Interviewer: A tyrosine sits on a helix of our target, the truncated hemoglobin YjbI from Breoghania, and the binder is a nanobody.

The target sequence: MTTLYLRLGGRENIERFTYVIFDLMRHDDILAEELDRIDHPWVIDRLNSLLVFIFGGSPFYEGASIRSDFRALLASDHHYNRFACHFQTALQANAIDATLRREAQAVIELVRDYVLERQLA

The starting nanobody: QWQLVESGGGLVQAGGSLRLSCTASGFTSRILYMGWYRQTAGNEREWVAFIFEDGYTFYADSVKGRFTISRDNAKNTVYLQMNSLKPEDTAVYYCATMAEDSSRYNTYWGQGTPVTVSS

The two are predicted to dock like this:
């Protein structure tokens, strides 16, 4: 059984997804405002580390913490919804089959409350 | 001083083809990827296709199988071969690139090249 990370194309393709997602977020009215206050090479690296971790490419998130690293960018459900939408766009843009896209998108939704620093319901 | 120079737009009948090109020059940092957006009147710019330096490509669902993006790295030029054109492909097509400038990653835009597909 291979990880979603490997099925999504591993390190190289996850890095490409990271750049595409960043570009989409930078042109998003809500997320672009937050990105204006953040170092871009840093947040691209944080996004890449997040995707590698949540898709099973690493047993640990490579950073301080997901919550502290993403607090400024993904501050609310509204911000997260925009991010999730851009993630879906990036997946659709790749030659990833529909089943794999749905699995990857489901992981993005599964980690929402953790990323948003919410108390679990 | 950077430049993105686009060409190849015009008027074409539905079912026809056009080839757009875009040449990048004057960028002092690495160009991460190049590609195309398009914009119809009254709407936001829509992502169309991107190509990375290593040749890996991404396409919007609406153009898959009809459009092909390619790259000549020696010339910093990308091409968009648009086949089986439909009236809904009518838009201004913008060459775009992402490059780093002073710890920021910015999208740089060409002037736009109009494409009109008549029915």
């Amino acid at each position: 059984m291979t990880t979603l990370y490997l099925r999504l194309g591993g390190r190289e393709n996850i890095e490409r997804f990271t750049y595409v997602i960043f570009d989409l977020m930078r042109h998003d009215d809500i997320l672009a405002e937050e990105l204006d206050r953040i170092d871009h090479p840093w947040v691209i690296d944080r996004l890449n580390s997040l995707l590698v971790f949540i898709f099973g490419g690493s047993p640990f998130y490579e950073g301080a913490s997901i919550r502290s690293d993403f607090r400024a960018l993904l501050a609310s459900d509204h911000h997260y919804n925009r991010f999730a939408c851009h993630f879906q766009t990036a997946l659709q843009a790749n030659a990833i089959d529909a089943t794999l896209r749905r699995e990857a998108q489901a992981v993005i939704e599964l980690v929402r409350d953790y990323v948003l620093e919410r108390q679990l319901a | 001083q950077w430049q993105l120079v686009e060409s190849g737009g015009g008027l074409v009948q539905a079912g026809g083809s056009l080839r757009l090109s875009c040449t990048a020059s004057g960028f002092t940092s690495r160009i991460l990827y190049m590609g195309w957006y398009r914009q119809t009147a009254g709407n936001e710019r829509e992502w169309v296709a991107f190509i990375f330096e290593d040749g890996y490509t991404f396409y919007a669902d609406s153009v898959k199988g009809r459009f092909t993006i390619s790259r000549d790295n020696a010339k910093n030029t990308v091409y968009l071969q648009m086949n089986s054109l439909k009236p809904e492909d009518t838009a201004v097509y913008y060459c775009a690139t992402m490059a780093e400038d002073s710890s920021r990653y910015n999208t740089y835009w060409g002037q736009g090249t109009p494409v009109t597909v008549s029915s």

How are the variants compared?

Designer: Each step mutates the template, meaning the best design so far, and is judged against it. All structures and binding effects here, including contacts with that tyrosine, target Y19, come from computation rather than measurement.

Interviewer: Should Y56H/N106S go into affinity maturation?

Designer: No; it is predicted to undermine binding. These mutations lie in CDR2 and CDR3, but neither design has a reliable placement on the target, so contacts cannot say why.

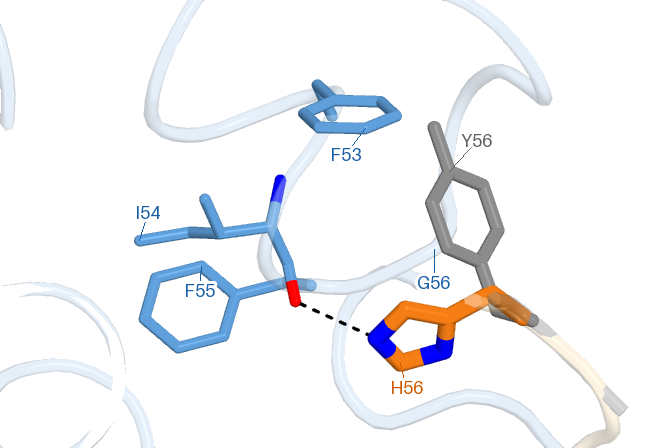
Y56H near target F53, I54, F55 and G56, with the old side chain gray, the new one orange and target residues blue. Dashes in these pictures mark polar contacts in a single prediction; only those that persist from model to model count as bonds in the text.

Interviewer: Is binding impaired by Y105S?

Designer: Yes, the prediction is weaker. CDR3 loses an aromatic ring, though both placements are too uncertain to show what it touches.

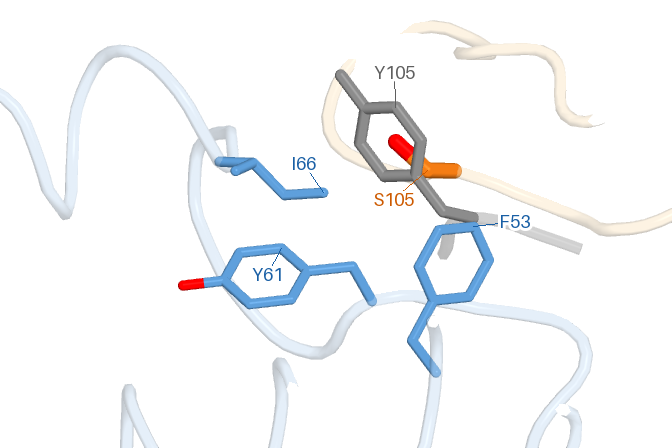
Y105S with target F53, Y61 and I66.

Interviewer: In what direction, if any, would M98F move binding?

Designer: Upward, by prediction, so this becomes the template. The nanobody now has a credible pose, with F98 in CDR3 against target Y19, F22 and D23. A rigid ring may suit those aromatic neighbours better than flexible methionine.

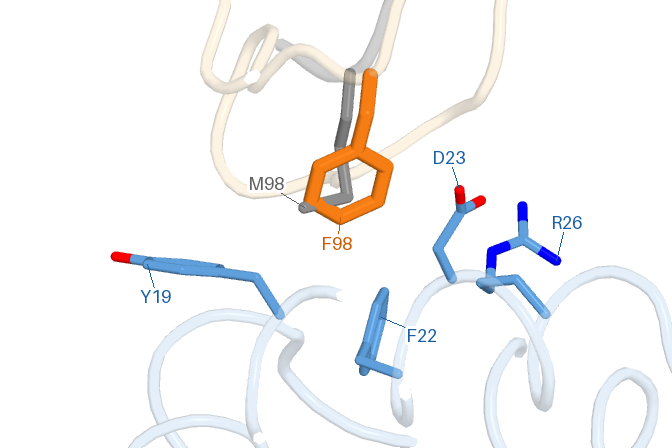
M98F with target Y19, F22, D23 and R26.

Interviewer: Should Y56V/F58L be carried forward?

Designer: No; predicted binding falls sharply. In the template's CDR2, Y56 lies against target R16 and hydrogen-bonds to N94, while binder F58 covers target R16, V20, A93 and N94. The variant has no dependable pose, and either lost ring could be responsible.

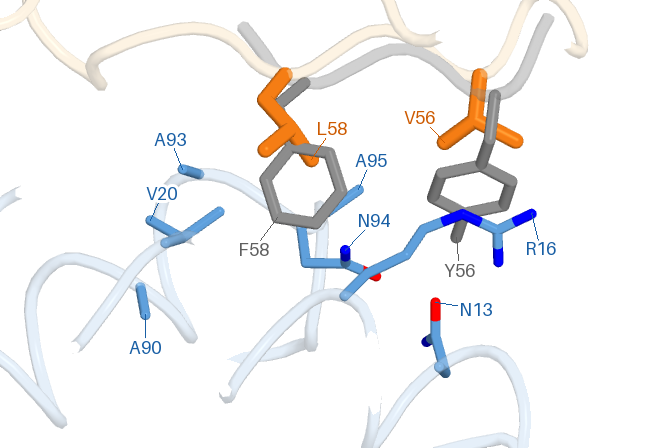
Y56V/F58L with target R16, V20, A93 and N94.

Interviewer: Does F58S/E100F impair binding?

Designer: Yes, severely in the model, leaving the placement unresolved. Serine is probably too small and polar to replace binder F58. E100 in CDR3 only grazes target P41, but its replacement could also contribute.

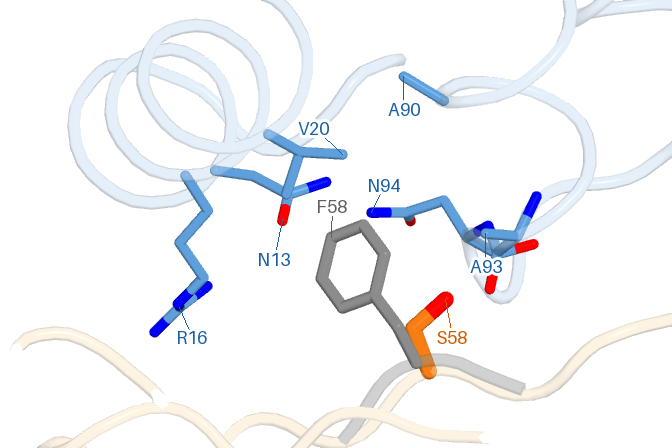
F58S with target R16, V20, A93 and N94.

Interviewer: Which way, if any, would Y33L move binding?

Designer: Steeply downward, by prediction, with no trustworthy pose. Y33 in CDR1 rests on target Y19 and D23 and hydrogen-bonds to D23. Leucine has neither ring nor hydroxyl, which likely explains the loss.

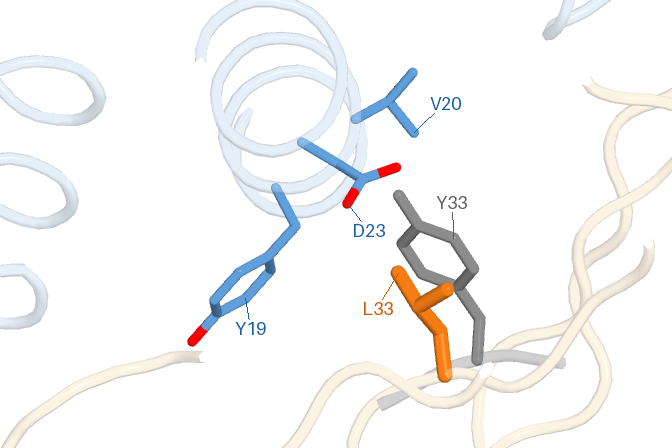
Y33L with target Y19, V20 and D23.

Interviewer: Should F58M/S103R go into maturation?

Designer: Yes; it is predicted to boost binding and becomes the template. M58 keeps the phenylalanine's partners. In CDR3, R103 retains serine's contact with target P41 and adds a salt bridge to target D39.

Elsewhere, binder D61 pairs with target R101, binder F52 leaves target V20, and binder R104 loses a hydrogen bond to target I38's backbone. The new charge pairs may help, but neither mutation can be credited alone.

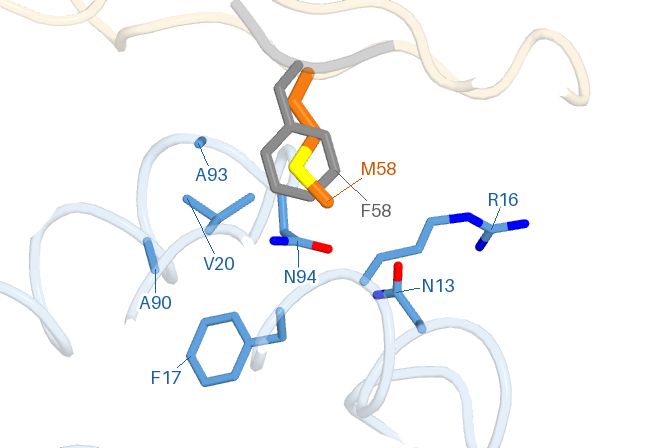
F58M with target R16, V20, A93 and N94.

Interviewer: Is binding impaired by M58D?

Designer: Yes, modelled binding drops greatly and the pose becomes uncertain. Despite target R16 nearby, a short, charged side chain probably fits poorly against the target's nonpolar V20 and A93.

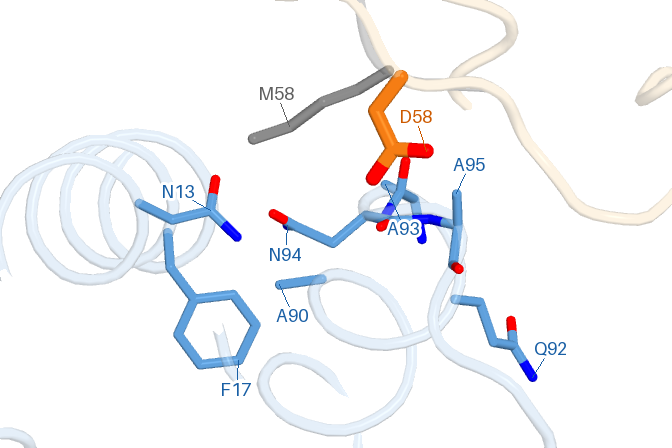
M58D with target F17, A90, A93 and N94.

Interviewer: Where, if anywhere, would Y105W move binding?

Designer: Downward, by prediction. Binder Y105 nestles among target Y19, F22, H40, P41 and I44. Tryptophan keeps the backbone hydrogen bond to H40 but stops packing against H40 and P41, suggesting that the larger ring fits less well. Binder W47 also gains target V20, while binder M58 loses target N94.

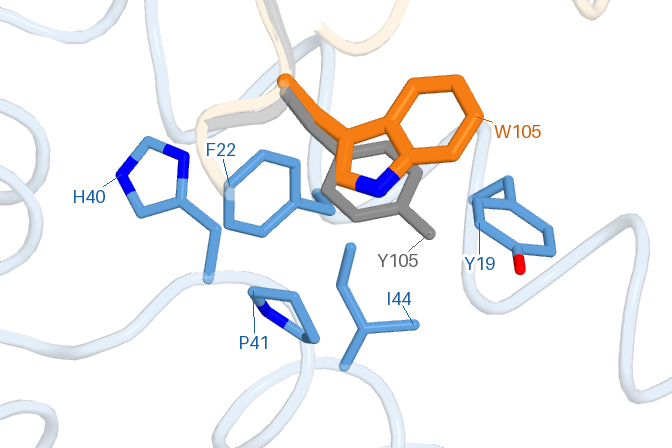
Y105W with target Y19, F22, H40, P41 and I44.

Interviewer: Should L32T/Y105L be carried forward?

Designer: No; computed binding is far weaker, with no reliable placement. L32 in CDR1 and Y105 both touch target Y19 in the template. A smaller, polar threonine and a leucine in place of the ring may each loosen that packing.

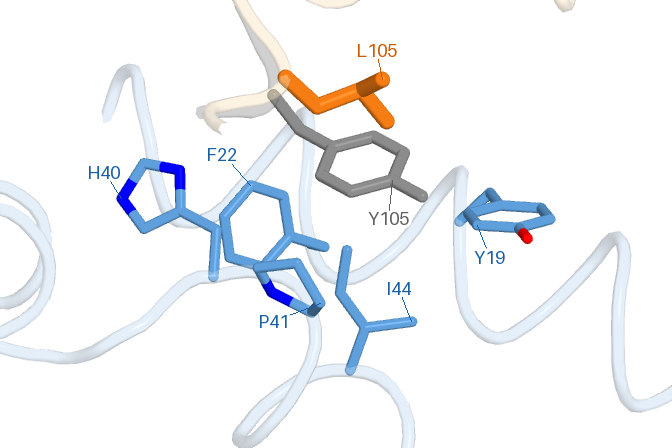
Y105L with target Y19, F22, H40, P41 and I44.

Interviewer: Does Y105D/N106G impair binding?

Designer: Yes, heavily in the prediction, and no clear pose emerges. Aspartate would bring charge into a largely nonpolar patch. Binder N106 only brushes target R26, though glycine might also make the loop floppier.

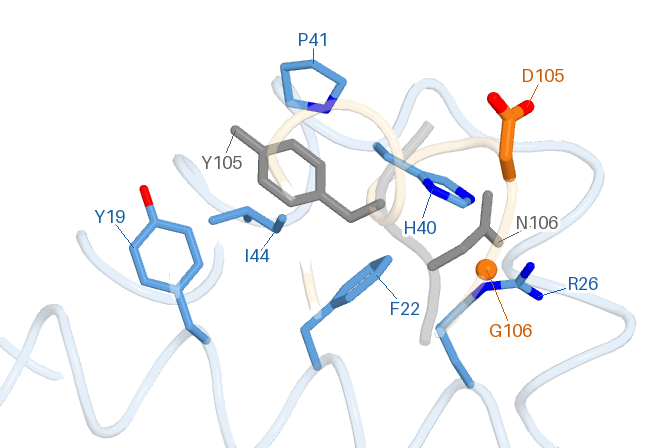
Y105D/N106G with target Y19, F22, R26, H40, P41 and I44.

Interviewer: In what direction, if any, would Y59M move binding?

Designer: Neither; predicted binding stays about level, so the template keeps Y59. This CDR2 position bonds to target A93 backbone to backbone, which methionine also does.

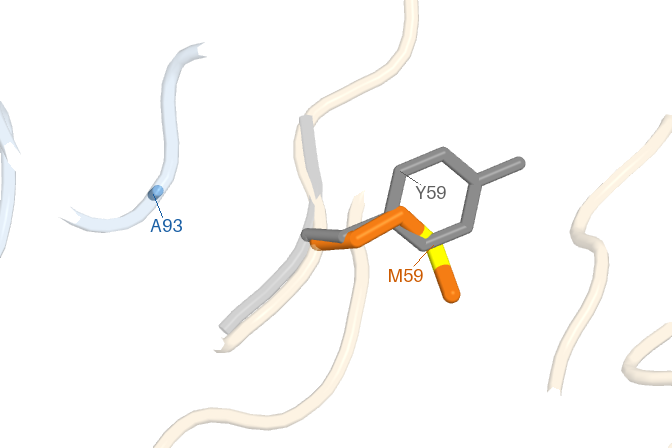
Y59M with target A93.

Interviewer: Should Y33H go into maturation?

Designer: No; it is expected to weaken binding greatly, and its placement is uncertain. Binder Y33 now lies against target Y19, V20 and D23, still hydrogen-bonding to D23. Histidine is aromatic and polar but shorter, so, taken with leucine's result, tyrosine's reach and hydroxyl seem important.

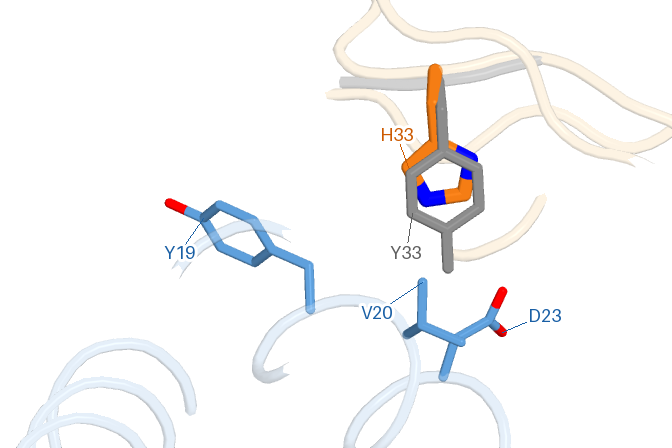
Y33H with target Y19, V20 and D23.

Interviewer: Is binding impaired by M58L/Y105W?

Designer: Yes, drastically in the model, without a dependable pose. Y105W alone costs less, which implicates leucine as an added burden. Its branched shape may fit poorly where methionine meets target R16, V20, A93 and N94.

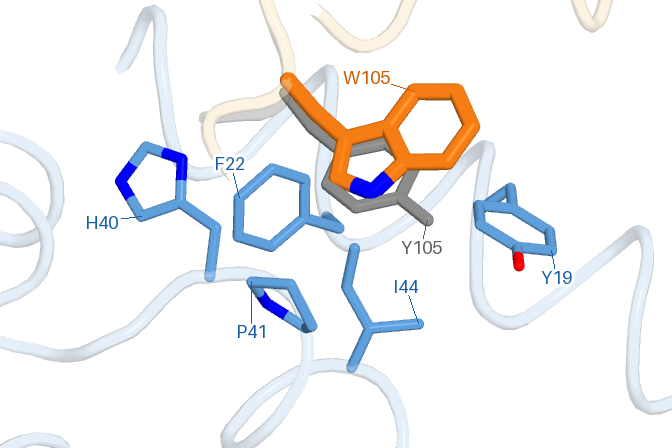
Y105W with target Y19, F22, H40, P41 and I44.

Interviewer: Which way, if any, would L32I move binding?

Designer: Upward, by prediction, and I32 joins the template. Both isomers touch target Y19, and the salt bridge from binder D61 to target R101 disappears, so the contacts don't explain the gain.

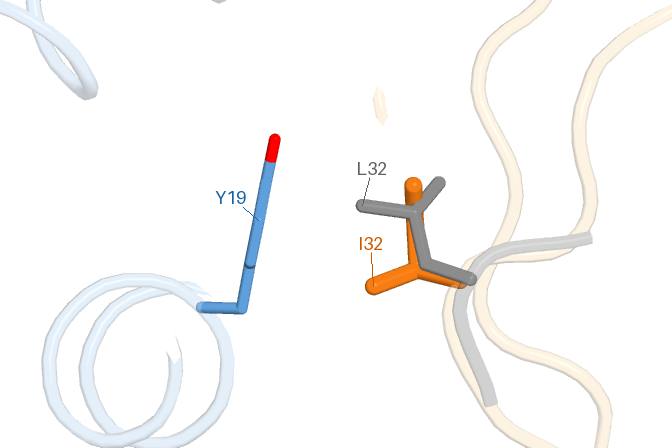
L32I with target Y19.

Interviewer: Should Y56V alone be carried forward?

Designer: It's optional; predicted binding is about the same, and the template keeps Y56. Valine still touches target R16, although target N94 loses its hydrogen bonds with binder Y56 and K64. Those bonds seem dispensable, which points toward F58L in the earlier pair, albeit on a different template.

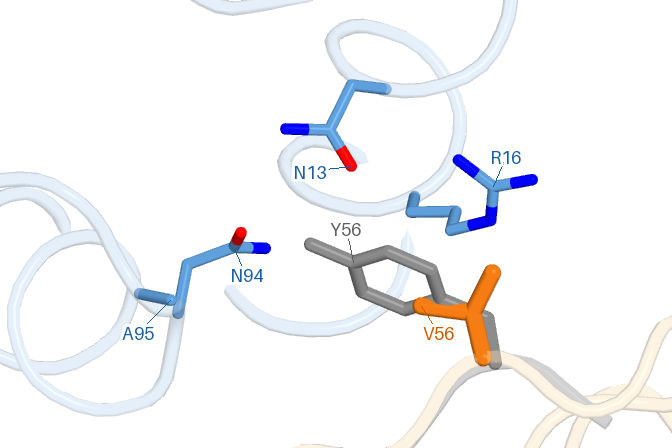
Y56V with target N13, R16, N94 and A95.

Interviewer: Does T107D impair binding?

Designer: No, it's roughly preserved in the model, and T107 stays. This CDR3 threonine hydrogen-bonds to target D23 and H27. Aspartate keeps the bond and packing with H27 but trades the D23 bond for a close like charge, apparently at little cost.

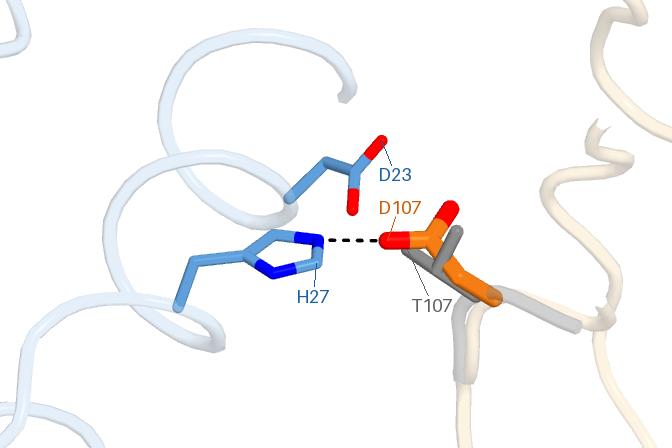
T107D with target D23 and H27.

Interviewer: Where, if anywhere, would Y56W/F98M move binding?

Designer: Far downward, by prediction. Binder W56 spreads over target N13, R16 and N94 but loses the N94 hydrogen bond, while binder M98 keeps the phenylalanine's partners.

Elsewhere, binder Y33 slips off target Y19 and V20, binder K64 loses its bond to target N94, and binder D54 nears the like-charged target E12. New hydrogen bonds from CDR3 to target H40 and R26 apparently don't compensate. The earlier gain from M98F suggests that reversing it hurts, though tryptophan may share the blame.

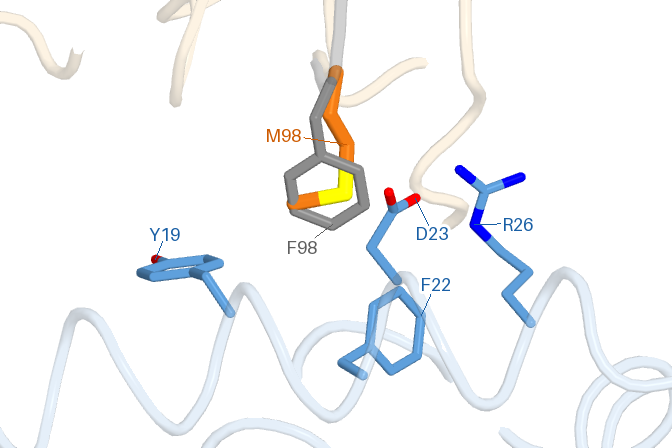
F98M with target Y19, F22, D23 and R26.

Interviewer: Which design comes out best overall?

Designer: The one carrying L32I/F58M/M98F/S103R. It is predicted to bind far better than the start, with moderate confidence in its interface.

Its sequence: QWQLVESGGGLVQAGGSLRLSCTASGFTSRIIYMGWYRQTAGNEREWVAFIFEDGYTMYADSVKGRFTISRDNAKNTVYLQMNSLKPEDTAVYYCATFAEDSRRYNTYWGQGTPVTVSS

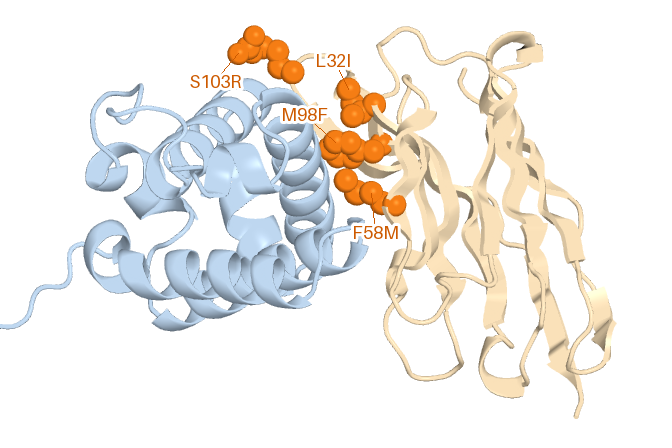
The whole final complex, with the target pale blue, the binder pale orange and side chains that differ from the start as orange spheres.

Interviewer: What does this target want from a binder?

Designer: The predictions favor aromatic rings gathered around target Y19: tyrosine at binder position 33, which also bonds to target D23, phenylalanine at 98 and tyrosine at 105, with isoleucine at 32 alongside. They also favor methionine at 58, over target V20 and A93, together with arginine at 103, facing target D39.

Valine at binder position 56, methionine at 59 and aspartate at 107 each appear tolerated. The predictions argue against shrinking or enlarging the ring at 105, replacing Y33, returning to methionine at 98, or putting aspartate, and probably serine or leucine, at 58.